Biochemist: The target is 1-acyl-sn-glycerol-3-phosphate acyltransferase from Luteolibacter yonseiensis: MRWIYWLGWMSFGAAFRTLFGMRVTGEENLISEGPVLVASNHQSFLDPPLIGNLYKTEMTYLARKTLFTGMGAWLYPRWNAIPVDQDRPDMGSLKTIIRKLKEGERVLVFPEGERTLDGNIGKAAPGIGLVAVKSGAVIQPVRISGAREALPRGSGKIRFARITVAVGKPIRLTEEDTRGDAKENYDRIAKRIMAAIEEL

The starting nanobody, numbered sequentially along its chain, is: QVQLQESGGGLVQSGGSLRLSCAASRNISELFEIGWYRQAPGNQRELVASIFKDGGTKYVDSVKGRFTISRDIAENTVYLQMNSLNPEDTAVYYCKGELLGYDSDEDYWGKGTQVTVSS

Structural biologist: All structures and binding effects here are predictions from modelled interfaces, not measurements.

Biochemist: The first candidate carries Leu99→Val and Tyr102→Leu in the binder's CDR3. Leu99 has no steady contact, while Tyr102 rests on target Met91 and Leu94. Is it a stronger binder or a weaker one?

Structural biologist: Stronger, by prediction, so it becomes the parent sequence. Val99 makes no steady contact either, and Leu102 meets target Met91 and Leu130. Leucine may fit that hydrophobic patch better, though the replacements aren't separated and binder Leu100 loses some contacts.

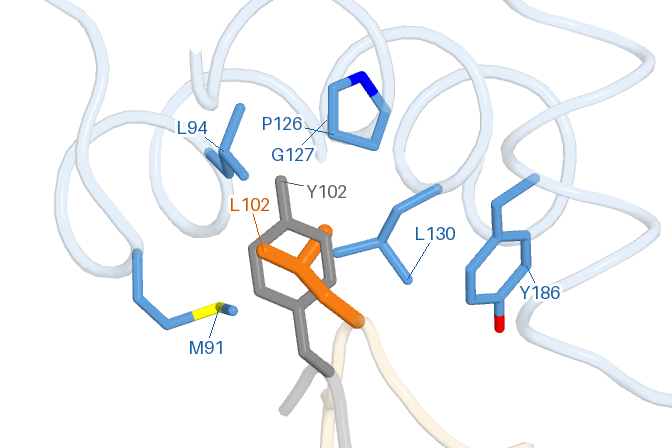
Tyr102→Leu near target Met91, Leu94 and Leu130, with the old side chain gray, the new one orange and target residues blue. In every panel, a dashed line is a polar contact in that particular model; the text goes by what most predictions agree on, which may be fewer bonds.

Biochemist: In CDR3, Glu98 forms a salt bridge with target Lys102, and Asp103 grazes target Lys183. Would Glu98→Leu with Asp103→Glu compromise the binder's hold?

Structural biologist: Yes, severely, in the prediction. No reliable pose emerges. Removing the charge facing target Lys102 is a plausible cause, but the longer acid could contribute.

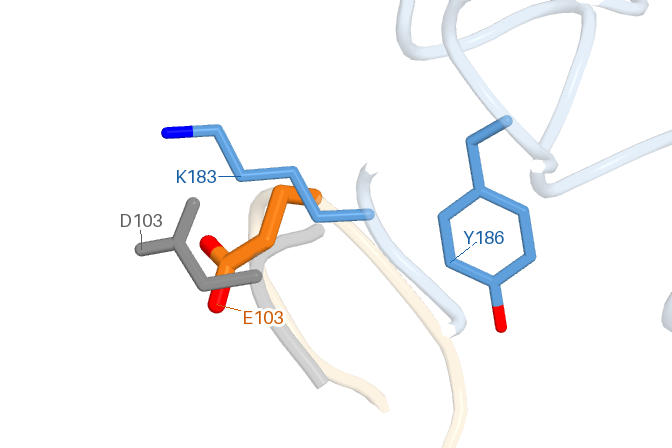
Asp103→Glu near target Lys183 and Tyr186, with the variant laid onto the earlier pose.

Biochemist: Phe32 in CDR1 lies against target Lys95, Ile98 and Arg99, while Ser104 in CDR3 brushes target Ala182 and Tyr186. Do Phe32→Leu and Ser104→Asn gain affinity?

Structural biologist: No, predicted affinity falls sharply, and the binder cannot be placed confidently. Leucine may not replace the ring's flat surface against that target helix.

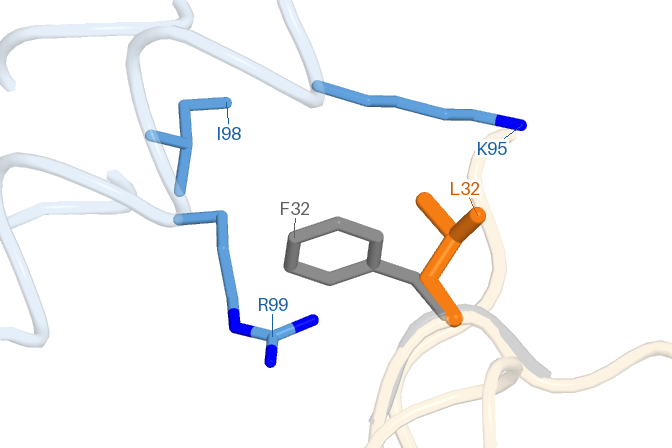
Phe32→Leu beside target Lys95, Ile98 and Arg99, with the variant superposed on the earlier pose.

Biochemist: In CDR2, Lys53 sits near the like charge of target Lys95. Lys58 leans on target Lys102 and hydrogen-bonds to its backbone. Would you expect Lys53→Asp and Lys58→Arg to help engagement?

Structural biologist: Yes, they should help greatly, and this becomes the parent sequence. Asp53 forms salt bridges with target Lys95 and Arg99. Arg58 still leans on target Lys102, despite their like charges, without the hydrogen bond. Turning repulsion into attraction at binder position 53 is the likeliest explanation, though it isn't isolated.

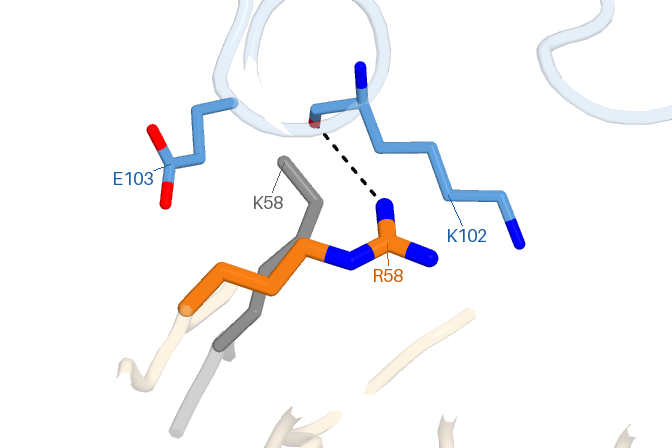
Lys58→Arg beside target Lys102 and Glu103.

Biochemist: Phe52 in CDR2 covers target Arg99 and Lys102, and binder Asp103 now pairs with target Lys183. Do Phe52→Arg and Asp103→Gly improve recognition?

Structural biologist: No, predicted recognition is far worse. The binder docks differently, with Arg52 against target Ala182 and Gly103 skimming target Pro111 and Ala125. Adding positive charge to a basic surface while removing an acid probably disfavors the original pose.

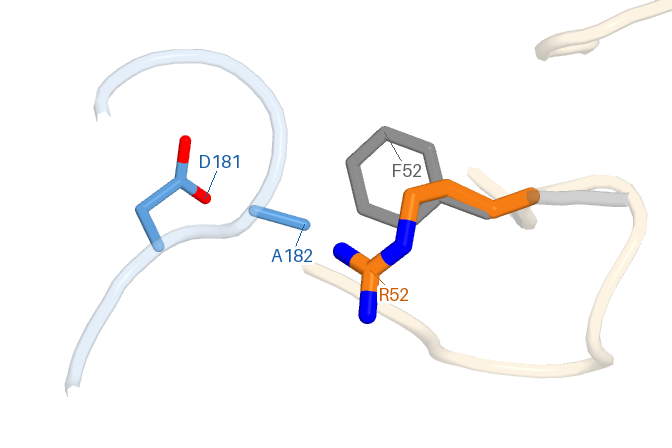
Phe52→Arg near target Asp181 and Ala182, with the old binder laid onto the new pose.

Biochemist: Neither Glu30 in CDR1 nor Glu106 in CDR3 touches the target steadily. If Glu30→Ile and Glu106→Tyr were the only differences, would binding remain the same?

Structural biologist: Yes, predicted binding is about the same, so the parent sequence stays. Neither new side chain finds a steady partner, which presumably explains the tolerance.

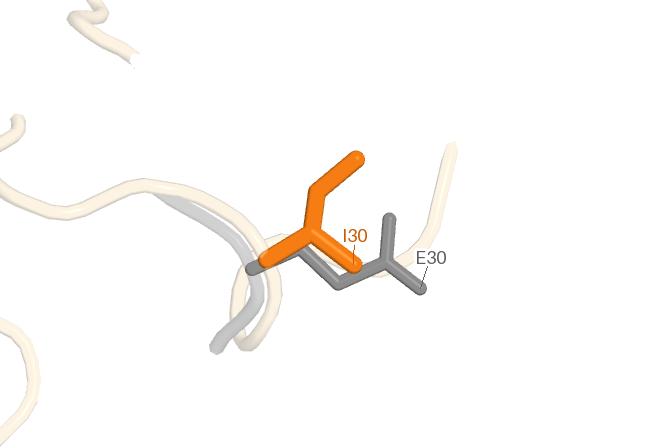
Glu30→Ile, with no target residue close enough to draw.

Biochemist: In CDR3, Leu100 rests on target Lys134, and Leu102 on target Met91 and Leu130. Do Leu100→Ala and Leu102→Asn make a stronger binder or a weaker one?

Structural biologist: A much weaker one, by prediction, with no dependable pose. Shrinking one leucine and making the other polar probably strips away the loop's hydrophobic grip.

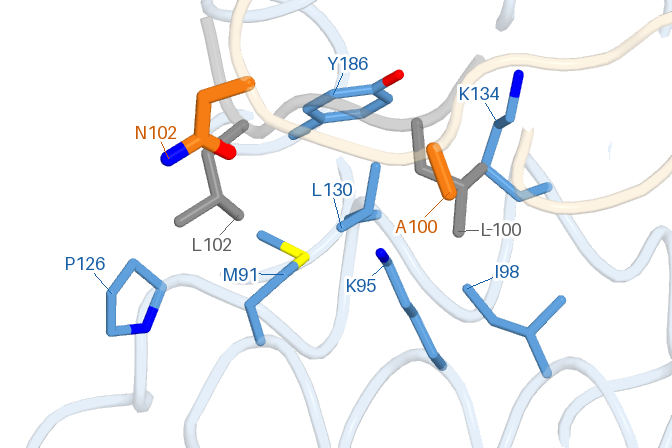
Leu100→Ala and Leu102→Asn near target Met91, Ile98, Leu130 and Lys134.

Biochemist: Binder Asp54 packs and pairs with target Arg99, while binder Glu98 bridges target Lys102 and Lys134. Would Asp54→Tyr and Glu98→Trp compromise the hold?

Structural biologist: Yes, the predicted hold is far poorer, and the model settles on no convincing arrangement. Aromatic rings can lie against basic side chains but cannot balance their charge, which may be what matters here.

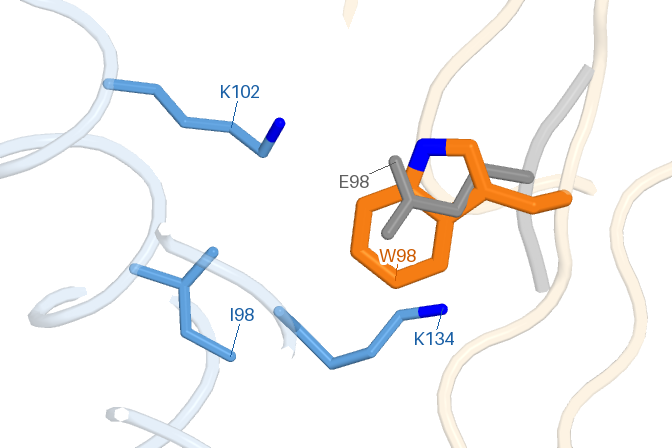
Glu98→Trp near target Ile98, Lys102 and Lys134.

Biochemist: What about Phe32→Trp with Asp54→Trp? Both old residues touch target Arg99, and Phe32 also covers target Lys95 and Ile98. Is that a gain in affinity?

Structural biologist: No, predicted affinity drops. Trp32 keeps target Lys95 and Ile98 but loses Arg99, which Trp54 touches without a salt bridge. Binder Glu33 loses its pairing with target Lys102, as does binder Asp53 with target Arg99. The bulky rings may disturb the surrounding charge network.

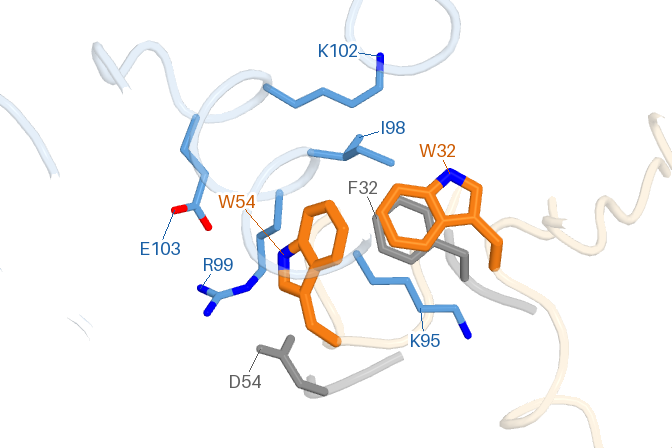
Phe32→Trp and Asp54→Trp near target Lys95, Ile98, Arg99 and Lys102.

Biochemist: Binder Arg58 lies along target Lys102, and binder Asp103 pairs with target Lys183. Would you expect Arg58→Trp and Asp103→Trp to help?

Structural biologist: No, they should hinder engagement badly. No trustworthy pose remains. The lost salt bridge or the added bulk could be responsible.

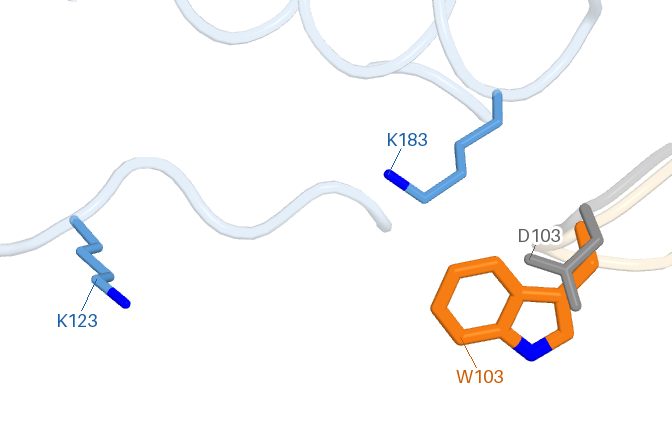
Asp103→Trp near target Lys123 and Lys183.

Biochemist: Binder Phe32 sits on target Lys95, Ile98 and Arg99, and binder Leu100 on target Lys134. Do Phe32→Pro and Leu100→Glu improve recognition?

Structural biologist: No, it worsens greatly in the model, which cannot place the binder reliably. Proline removes the ring and constrains the backbone, while glutamate, even near lysines, is probably a poor substitute for nonpolar packing.

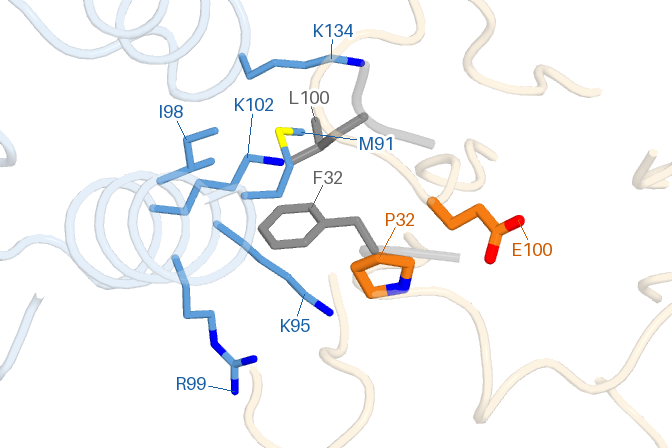
Phe32→Pro and Leu100→Glu near target Lys95, Ile98, Arg99 and Lys134.

Biochemist: Binder Phe32 has those same partners, and binder Leu102 touches target Met91 and Leu130. With only Phe32→Trp and Leu102→Ile, would binding remain the same?

Structural biologist: No, predicted binding decreases steeply. Trp32 keeps the old contacts, but Ile102 trades target Leu130 for Pro126, and binder Asp103 loses its salt bridge to target Lys183. Isoleucine's branching near the backbone may shift CDR3, though these modest changes don't fully explain so large a drop.

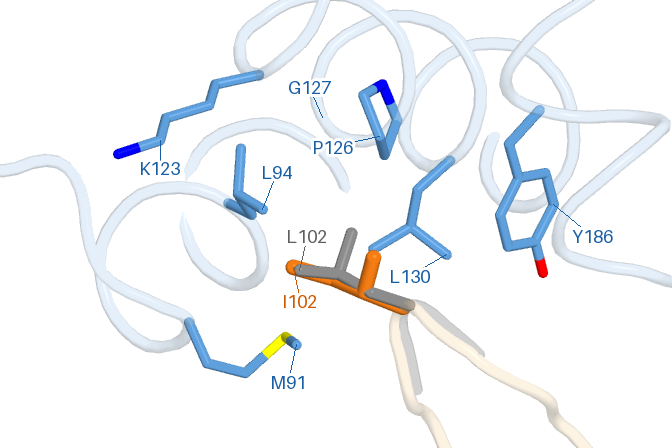
Leu102→Ile near target Met91, Pro126 and Leu130.

Biochemist: Ser29 in CDR1 has no steady contact, and Gly101 in CDR3 just brushes target Leu130 and Tyr186. Do Ser29→Leu and Gly101→Ser give a stronger binder or a weaker one?

Structural biologist: A stronger one is predicted, and it becomes the parent sequence. Neither replacement adds contacts itself. Binder Leu100 regains packing against target Lys95 and Ile98, while binder Asp105 loses its hydrogen bond to target Tyr186. An indirect effect on loop shape is possible, but the contacts don't settle it.

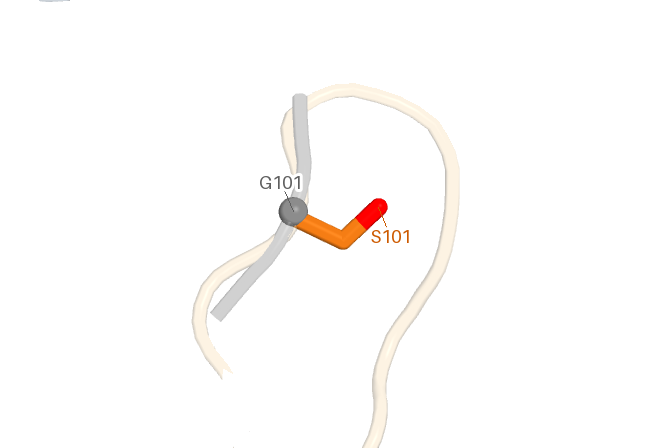
Gly101→Ser, with no target residue near enough to show.

Biochemist: Binder Arg58 still lies against the like-charged target Lys102, and binder Asp103 pairs with target Lys183. Would Arg58→Glu and Asp103→Leu compromise the hold?

Structural biologist: Yes, the modelled hold weakens drastically. The pose changes, putting Glu58 near another acid, target Asp181, and Leu103 against target Pro111. Any benefit from reversing the charge may be outweighed by losing the aspartate.

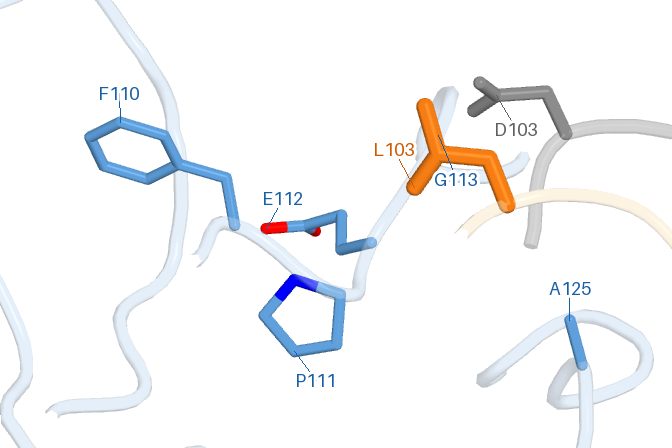
Asp103→Leu near target Phe110, Pro111 and Ala125, with the old binder superposed on the new pose.

Biochemist: Binder Asp53 bridges target Lys95 and Arg99, and binder Leu102 now nestles against target Met91, Pro126 and Leu130. Do Asp53→Leu and Leu102→Phe gain affinity?

Structural biologist: No, they reduce predicted affinity. Leu53 has no steady contact, while Phe102 reaches target Met91, Leu94 and Leu130. Since the hydrophobic patch stays covered, the lost salt bridges seem the likelier cause.

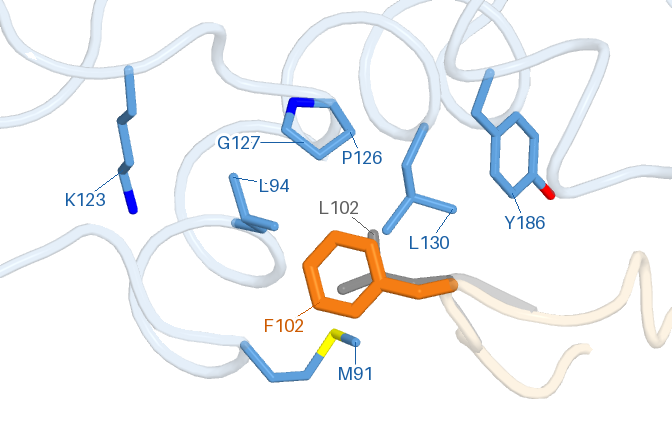
Leu102→Phe near target Met91, Leu94, Pro126 and Leu130.

Biochemist: Binder Phe52 now spans target Arg99, Lys102 and Glu103, and binder Asp103 keeps its bridge to target Lys183. Would you expect Phe52→Glu and Asp103→Trp to help?

Structural biologist: No, they should hinder engagement. In a different pose, Glu52 finds no steady partner, while Trp103 lies against target Gln86 and Gly113 and hydrogen-bonds to the backbone of target Phe110. Those contacts apparently don't repay the lost ring and salt bridge.

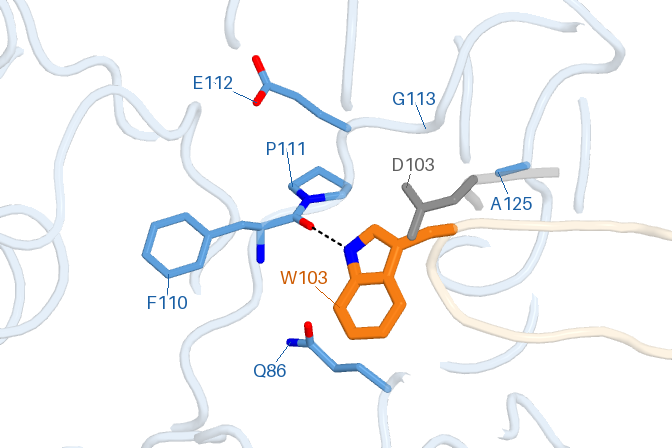
Asp103→Trp near target Gln86, Phe110 and Gly113, with the old binder laid onto the new pose.

Biochemist: Binder Phe32 and Leu100 share target Lys95 and Ile98, with Phe32 also on target Arg99 and Leu100 on target Lys134. Do Phe32→Gln and Leu100→Trp improve recognition?

Structural biologist: No, predicted recognition worsens. Trp100 extends to target Met91 and Leu130, but Gln32 only grazes target Lys95. Binder Leu102 loses target Met91, and binder Asp53 its bridge to target Arg99. Tryptophan may displace its neighbor, and glutamine probably cannot replace the ring's packing.

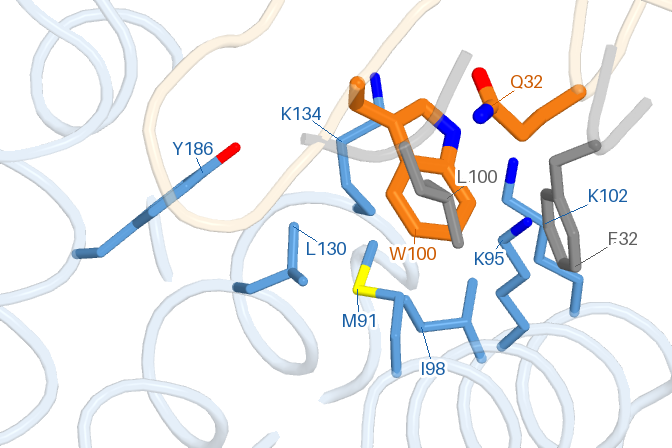
Leu100→Trp and Phe32→Gln near target Met91, Lys95, Ile98, Leu130 and Lys134.

Biochemist: Thr57 in CDR2 has no steady contact, and Ser101 in CDR3 lightly touches target Leu130 and Tyr186. With only Thr57→Ile and Ser101→Asn, would binding remain the same?

Structural biologist: Yes, roughly, by prediction, so neither is kept. Ile57 finds no lasting partner and Asn101 makes the same glancing contacts, suggesting that both positions are peripheral.

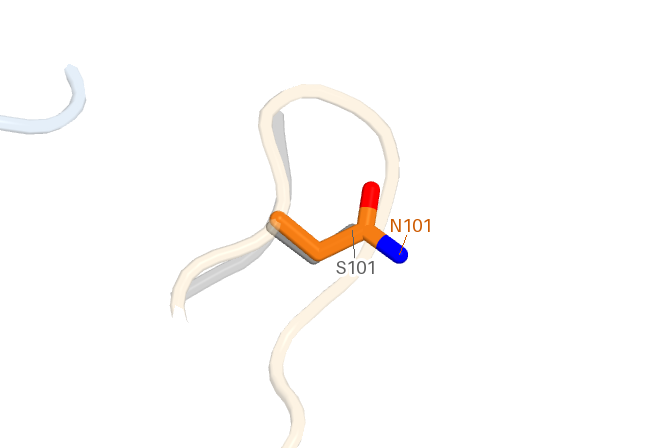
Ser101→Asn, with no target residue close enough to draw.

Biochemist: Which design comes out best overall?

Structural biologist: The one carrying Ser29→Leu, Lys53→Asp, Lys58→Arg, Leu99→Val, Gly101→Ser and Tyr102→Leu. It is predicted to bind far better than the start, with moderate confidence in the interface. Its sequence is: QVQLQESGGGLVQSGGSLRLSCAASRNILELFEIGWYRQAPGNQRELVASIFDDGGTRYVDSVKGRFTISRDIAENTVYLQMNSLNPEDTAVYYCKGEVLSLDSDEDYWGKGTQVTVSS

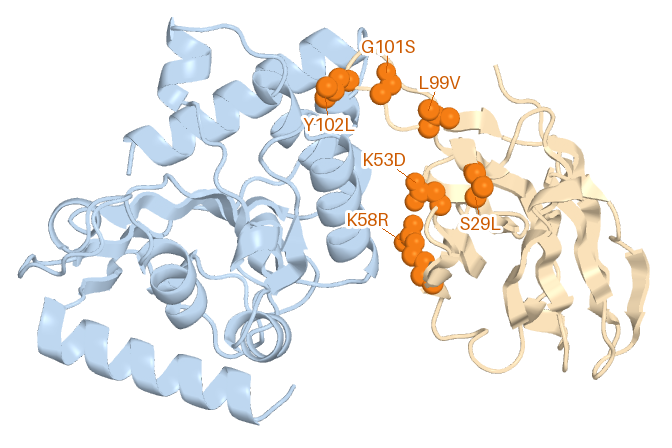
The final complex, with the target pale blue, the binder pale orange and side chains that differ from the start as orange spheres.

Biochemist: What does this target want from a binder?

Structural biologist: The predictions favor acids facing its basic helical surface. Binder Asp53 pairs with target Lys95 and Arg99, and binder Asp54 with target Arg99. Binder Glu33 and Glu98 meet target Lys102, binder Glu98, Asp105 and Asp107 meet target Lys134, and binder Asp103 meets target Lys183.

They also favor well-fitted nonpolar side chains among those charges: phenylalanines at binder positions 32 and 52 along the target helix bearing Arg99, binder Leu100 against target Lys95, Ile98 and Lys134, and binder Leu102 on target Met91, Pro126 and Leu130. Binder position 58 accommodates lysine or arginine, while positions 30, 57 and 106 appear tolerant.

Because replacements come in pairs, individual effects remain inferences. Still, the predictions argue against removing the paired acids, putting positive charge at binder position 52 or 53, exchanging the packing residues for small or polar ones, and crowding the interface with tryptophan.